Nanobody variants against a Lacticaseibacillus single-stranded DNA-binding protein

A phenylalanine on a beta strand offers its aromatic ring at the nanobody site of this target, the single-stranded DNA-binding protein of Lacticaseibacillus. The surface around it mixes nonpolar, polar and charged side chains.

Target sequence: MNNVNLIGRIATDVKTGNGVVSSLLAVHRIYHSQDGQDTDFIPLSVFGHQADNFEKMVKKGQMIGIDGSIKTSEYIDKSTGEKKYGWSVALSHFYLLDSGHHDASPKA

Starting nanobody (VHH) sequence: QLQLVESGGGLVQAGGSMRLSCAASRNIADDEVGWHRQAPGKQRELVAKILLTRIYYADSVKGRFTISRDNTKNTVYLQMNSLKVEDTAVYYCAALWLLREYVYWGQGTQVTVSS

Predicted complex (target, then binder):
Amino acid sequence: MNNVNLIGRIATDVKTGNGVVSSLLAVHRIYHSQDGQDTDFIPLSVFGHQADNFEKMVKKGQMIGIDGSIKTSEYIDKSTGEKKYGWSVALSHFYLLDSGHHDASPKA
Amino acid sequence: QLQLVESGGGLVQAGGSMRLSCAASRNIADDEVGWHRQAPGKQRELVAKILLTRIYYADSVKGRFTISRDNTKNTVYLQMNSLKVEDTAVYYCAALWLLREYVYWGQGTQVTVSS
Repeated sequence: MNNVNLIGRIATDVKTGNGVVSSLLAVHRIYHSQDGQDTDFIPLSVFGHQADNFEKMVKKGQMIGIDGSIKTSEYIDKSTGEKKYGWSVALSHFYLLDSGHHDASPKA
Repeated sequence: QLQLVESGGGLVQAGGSMRLSCAASRNIADDEVGWHRQAPGKQRELVAKILLTRIYYADSVKGRFTISRDNTKNTVYLQMNSLKVEDTAVYYCAALWLLREYVYWGQGTQVTVSS
């Protein structure tokens, strides 16, 4: 079973490259950790039709819910040629949790 | 492509201070940017990194070094205080954009701490 469910706030501009739509989701930690950090930044990867929707509908600062799965990936350090490993949440569905009202005031 | 240029290195006496700068060719506010160092004959090691509000320091520099950024100048800084001879190294900045398959490195700046 590979299932991830998160609620958080989009922390970066939505980026597109190599057929992937990407952002970071800021997820507040339940308790204050010893490293002084209260937020996890979770990389999101979005593919296919959901990528188009995500790019159109999701903006930095917006609160969303997501479900998906953890995906591992490889990349190359250009300076050394070394293979590096990363991970992201491959998004299945997203849910806009902020009000979709116009820009005149904060939304509920 | 991203280009990074380090500056601010040089010779300093032990106990002194120095600030390094990493100037980027584009906005890097959303990138993970880190300072690494490599002393002669040693492997490159991470010194500090910053991603949004998240900051990390290696134990060897915690309390002495401070990483910061000025997004209006596309620049990341490393303020180095209470310098020790052991801090002598070439310092590199590196940037990793989330979910990208590449790491970008600067050319490095020499820091030499004399006793």

Numbering runs sequentially along each chain, with no antibody scheme, making that phenylalanine target F41. All structures and binding outcomes here come from computation, not experiment. Each variant makes one swap in the parent sequence, the best nanobody up to that point.

L51->A shortens a CDR2 leucine that rests on target L24. The swap is predicted to weaken binding. The variant has no reliable pose, so lost nonpolar contact is only a likely explanation.

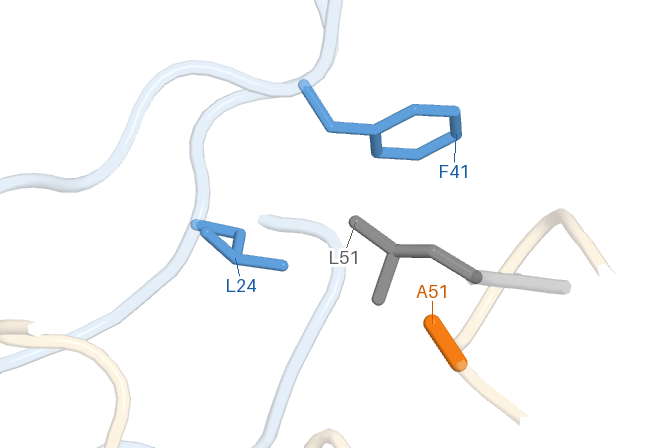
L51->A near target L24 and F41, with the old side chain gray, the new one orange and target residues blue. Dashes in these pictures mark polar contacts in a single prediction; only those that persist from model to model count as bonds in the text.

In CDR3, L98->I reshapes another leucine lying against target L24. This is predicted to be neutral, and the parent sequence stays. Isoleucine touches target S23 and L24, apparently doing much the same job, while binder D30 picks up contact with target K15.

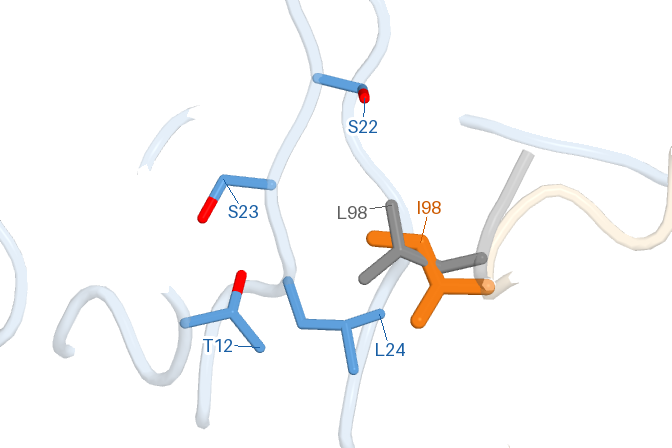
L98->I with target T12, S22, S23 and L24.

L99->Y puts an aromatic ring where a CDR3 leucine meets target S22 and P43. The variant comes out behind in the prediction. Its placement is uncertain, but tyrosine may be too bulky for this spot.

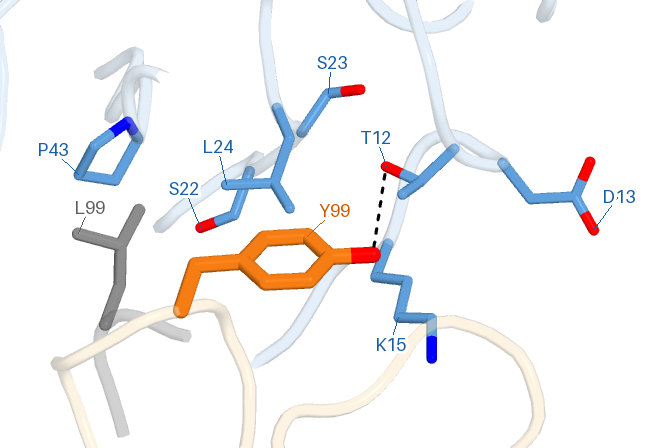
L99->Y among target residues including S22, L24 and P43.

E101->D shortens a CDR3 acid that lies against target Y75. Predicted binding is about the same, and glutamate stays. Aspartate only grazes the ring, a loss that is perhaps minor or offset by a new contact between binder D30 and target K15.

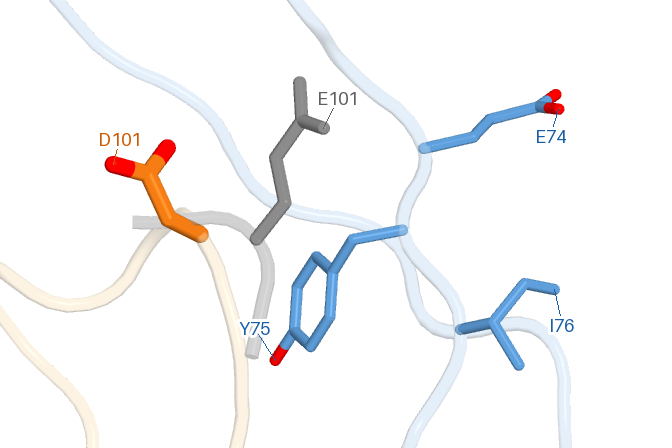
E101->D beside target E74, Y75 and I76.

L52->I moves the branch point of a CDR2 side chain touching target T12 and F41. The modelled interface holds level, and the swap is not kept. Isoleucine retains only F41, suggesting that its T12 contact is dispensable.

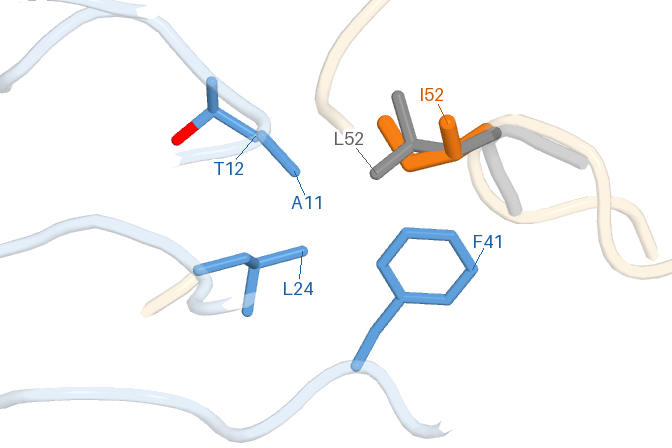
L52->I with target A11, T12, L24 and F41.

R54->N replaces a CDR2 arginine that leans on target Q37 and F41, close to the like charge of target R29. The swap is predicted to strengthen binding and enters the parent sequence. Asparagine keeps both contacts and hydrogen bonds to target Q37 and the T39 backbone, though binder W97 loses touch with target K15. A compact neutral amide probably suits these polar partners while avoiding repulsion from R29.

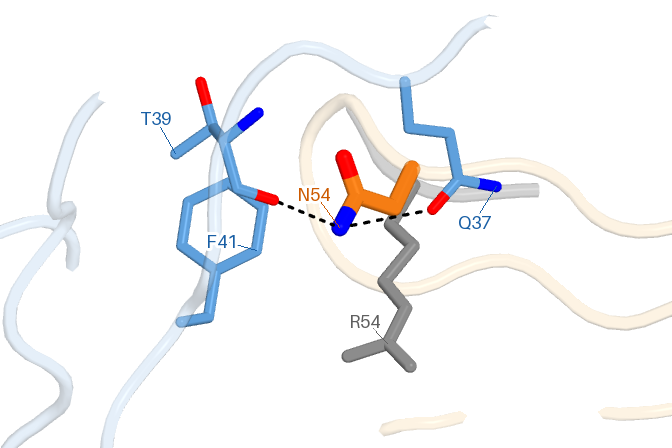
R54->N beside target Q37, T39 and F41.

D31->G removes a CDR1 side chain that forms a salt bridge with target K15 in the new parent sequence. The effect is predicted to be neutral, so aspartate remains. Glycine makes no lasting contact, and binder L99 leaves target S22. The bridge may be worth little, as is common for ion pairs exposed to water.

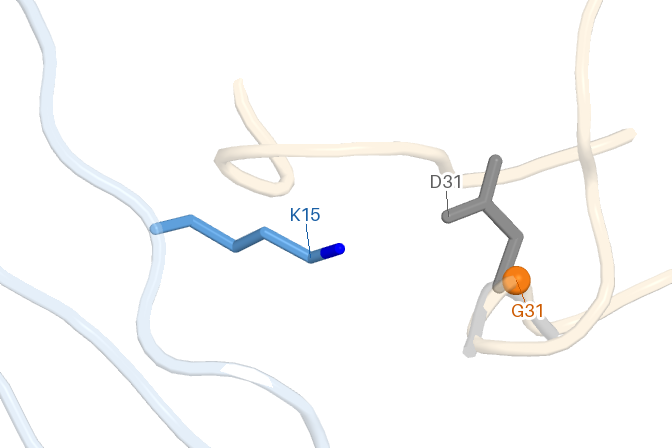
D31->G with target K15.

V103->A trims a CDR3 valine that touches target Y75 and D77 and makes backbone hydrogen bonds with the main chain of target I76 and K78. Predicted binding hardly changes, and valine stays. Alanine just brushes Y75 and K78, while binder W105 settles against target D77, possibly compensating.

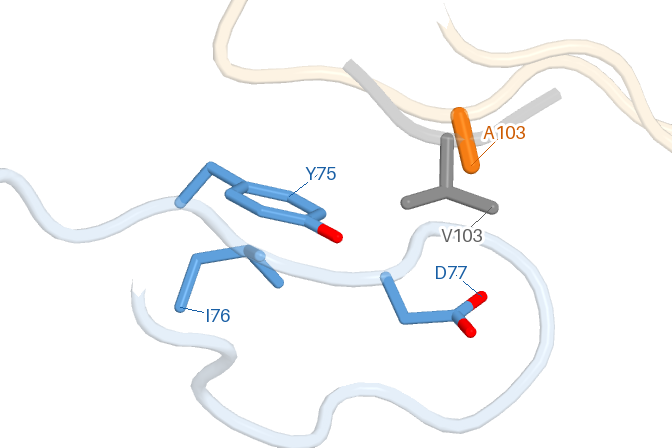
V103->A beside target Y75, I76 and D77.

L98->S puts a small polar residue in place of the leucine, which now contacts target K15 and L24. The modelled interface deteriorates. Serine scarcely reaches target S22, and binder E101 loses its backbone hydrogen bond to target I76. Since isoleucine is tolerated, this position seems to need nonpolar bulk.

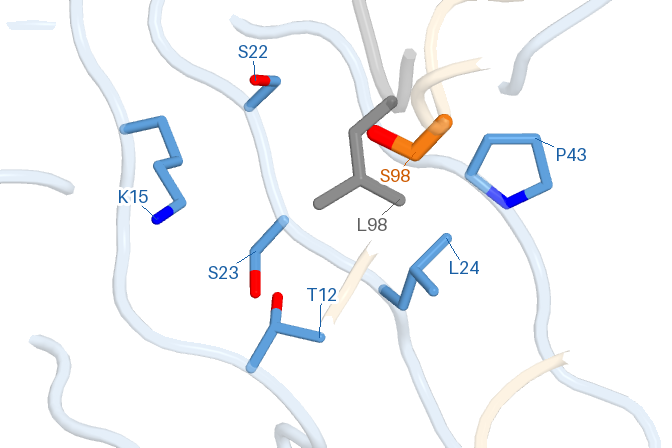
L98->S among target residues including K15, S22 and L24.

D30->I replaces a CDR1 aspartate that touches target T12 and hydrogen bonds to the backbone of target D13, despite their like charges. Predicted binding is far weaker. No dependable pose emerges, but isoleucine's side chain cannot make that hydrogen bond, which may help seat the loop.

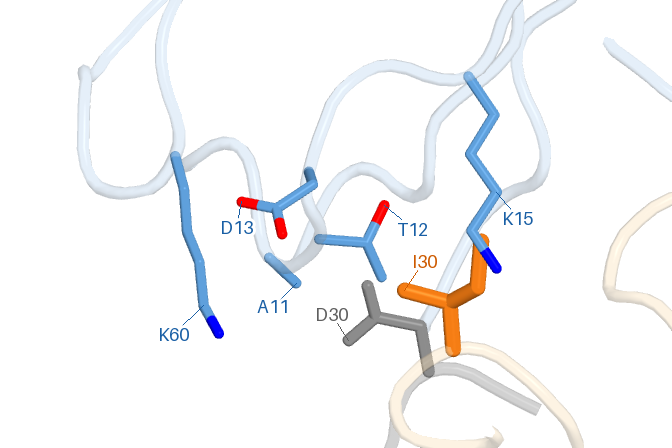
D30->I laid onto the earlier design's pose, near target residues including T12, D13 and K15.

Y104->D exchanges a CDR3 tyrosine resting on target K78 for an acid. The variant comes out level in the prediction and is not adopted. Aspartate forms a salt bridge with K78 and binder W105 gains contact with target D77, but the backbone bond from binder E101 to target I76 goes. These changes may cancel.

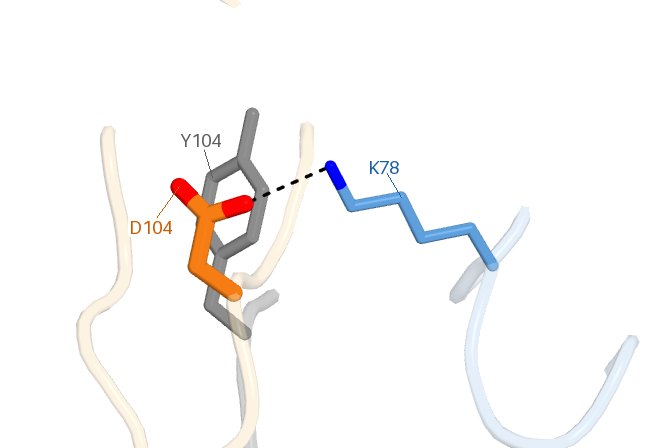
Y104->D with target K78.

N54->D turns the amide that engages target Q37, T39 and F41 into a carboxylate of similar size. This is predicted to be strongly deleterious, and the complex cannot be modelled with confidence. Aspartate's side chain cannot donate a hydrogen bond, and its charge may sit poorly beside F41 or the nearby target acids D35 and D40.

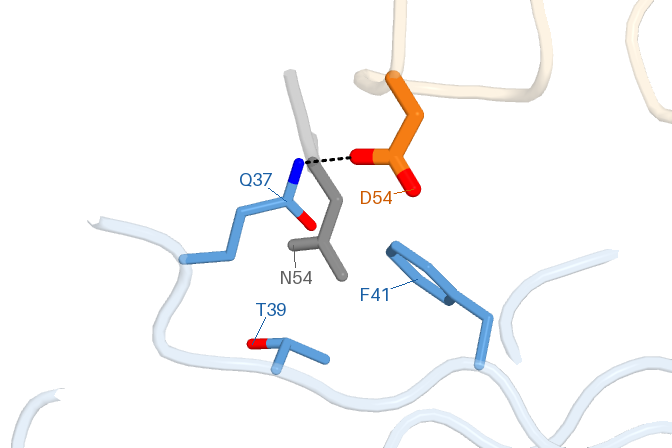
N54->D beside target Q37, T39 and F41.

L52->S gives CDR2 a small hydroxyl side chain where leucine covers target T12 and F41. The variant falls far behind in the prediction. It finds no convincing pose, plausibly because serine cannot cover the aromatic ring as leucine and isoleucine do.

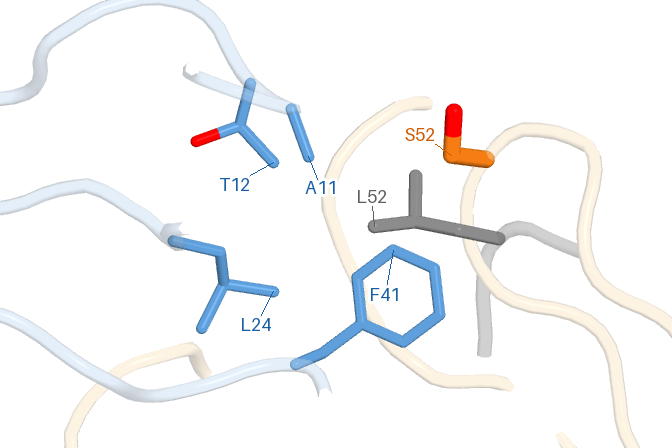
L52->S with target A11, T12, L24 and F41.

N54->S shortens the residue that hydrogen bonds to target Q37 and T39 and touches F41, leaving it polar and uncharged. The modelled interface deteriorates sharply. Only the F41 contact survives, suggesting that neutrality is not enough without the reach and geometry of the amide.

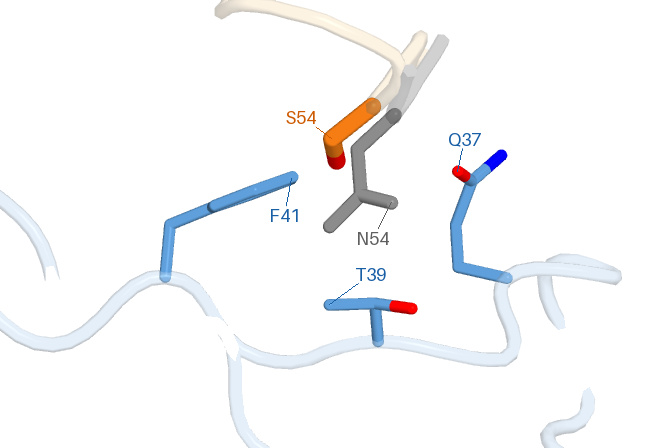
N54->S beside target Q37, T39 and F41.

L52->A cuts the leucine on target T12 and F41 back to a methyl group. The swap is predicted to weaken binding greatly, and no trustworthy pose results. Alanine fares like serine although it is nonpolar, so size probably matters here.

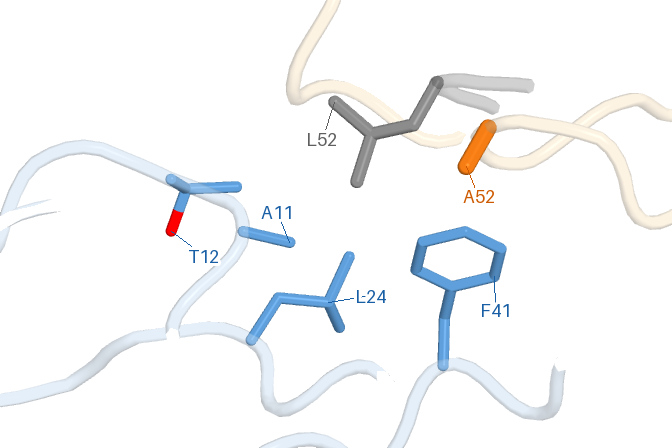
L52->A with target A11, T12, L24 and F41.

W97->D places an acid at a CDR3 position where tryptophan has no persistent target contact in the parent sequence. The swap is predicted to be beneficial and is carried forward. Aspartate has no steady partner either, so direct contacts do not explain the gain. Elsewhere, binder L52, L98 and L99 gain contact with target L24, S23 and K15 respectively, L99 leaves target S22, and binder D30 no longer sits near the charge of target D13. Removing the large ring may let the loops settle differently.

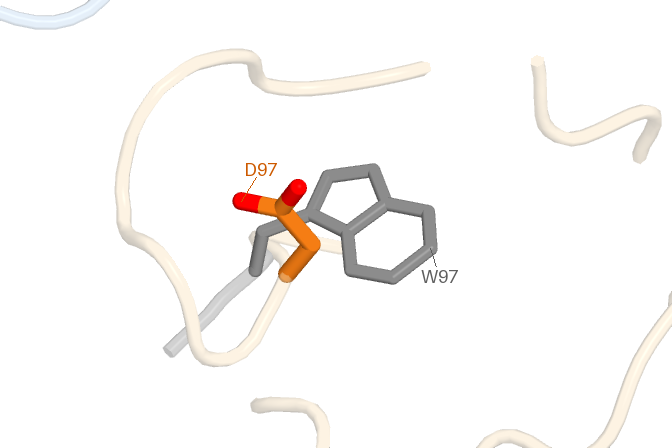
W97->D, with no target residue close enough to be drawn.

Y102->E replaces a CDR3 tyrosine lying against target I76 and K78. The modelled interface improves, and this variant becomes the parent sequence. Glutamate holds no stable contact, but the pose shifts: binder D97 forms a salt bridge with target K15, and binder L51 reaches target F41. Meanwhile binder L52 leaves target L24, binder L98 leaves target K15 and S23, and binder D30 again nears target D13. The benefit probably comes from this repositioning as a whole.

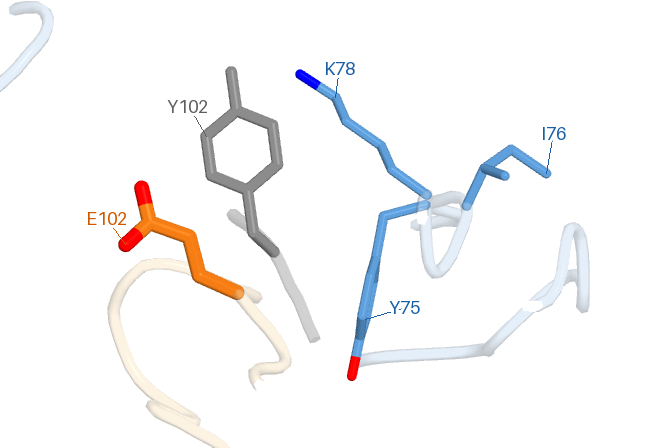
Y102->E beside target Y75, I76 and K78.

N54->R restores arginine where asparagine touches target Q37 and F41 and bonds to the T39 backbone. Predicted binding is weaker, so asparagine stays. Arginine keeps those contacts and adds salt bridges to target D35 and D40, but again approaches target R29. Binder L96 also loses target Y75, and binder R100 loses its hydrogen bond to the target T16 backbone. Repulsion and the disturbance of CDR3 may outweigh the new ion pairs.

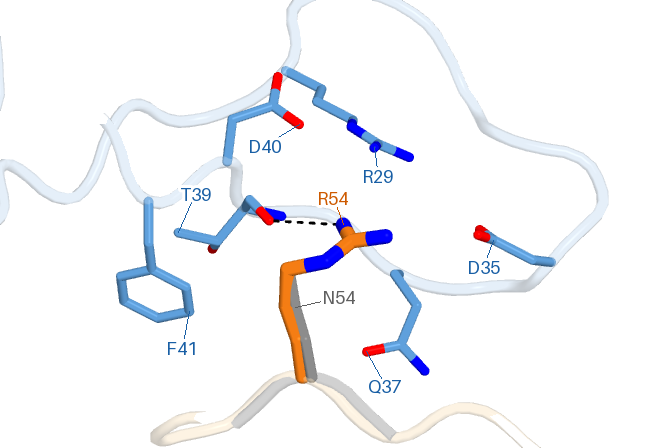
N54->R among target R29, D35, Q37, T39, D40 and F41.

The best design overall carries R54->N, W97->D and Y102->E. It comes out far ahead of the start in the prediction, and its interface is modelled with confidence.

Final sequence: QLQLVESGGGLVQAGGSMRLSCAASRNIADDEVGWHRQAPGKQRELVAKILLTNIYYADSVKGRFTISRDNTKNTVYLQMNSLKVEDTAVYYCAALDLLREEVYWGQGTQVTVSS

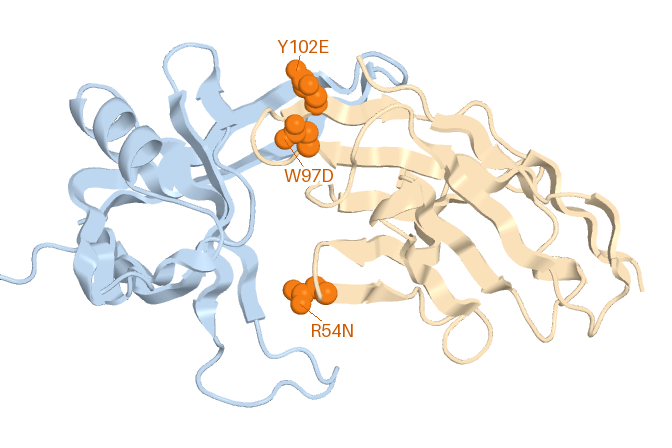
The whole final complex, with the target pale blue, the binder pale orange and side chains that differ from the start as orange spheres.

The predictions favor a binder that surrounds target F41 with CDR2. That means leucine at binder position 51, leucine or isoleucine at 52, and asparagine at 54 to reach target Q37 and the T39 backbone. In CDR1, they favor keeping aspartate at 30, beside target T12 and D13. In CDR3, they favor aliphatic bulk at 98 and leucine at 99, the latter lying across target K15, S22, S23, L24 and P43. Acids are preferred to the original aromatics at 97 and 102, with binder D97 ending up paired with target K15. Binder positions 101, 103 and 104, which face the target stretch from Y75 to K78, tolerate the swaps tried, as does 31.

The changes to avoid, by the same predictions, are small side chains at binder positions 51, 52 and 98, tyrosine at 99, isoleucine at 30, and aspartate, serine or arginine at 54. An extra salt bridge is not by itself a sign of stronger predicted binding on this surface.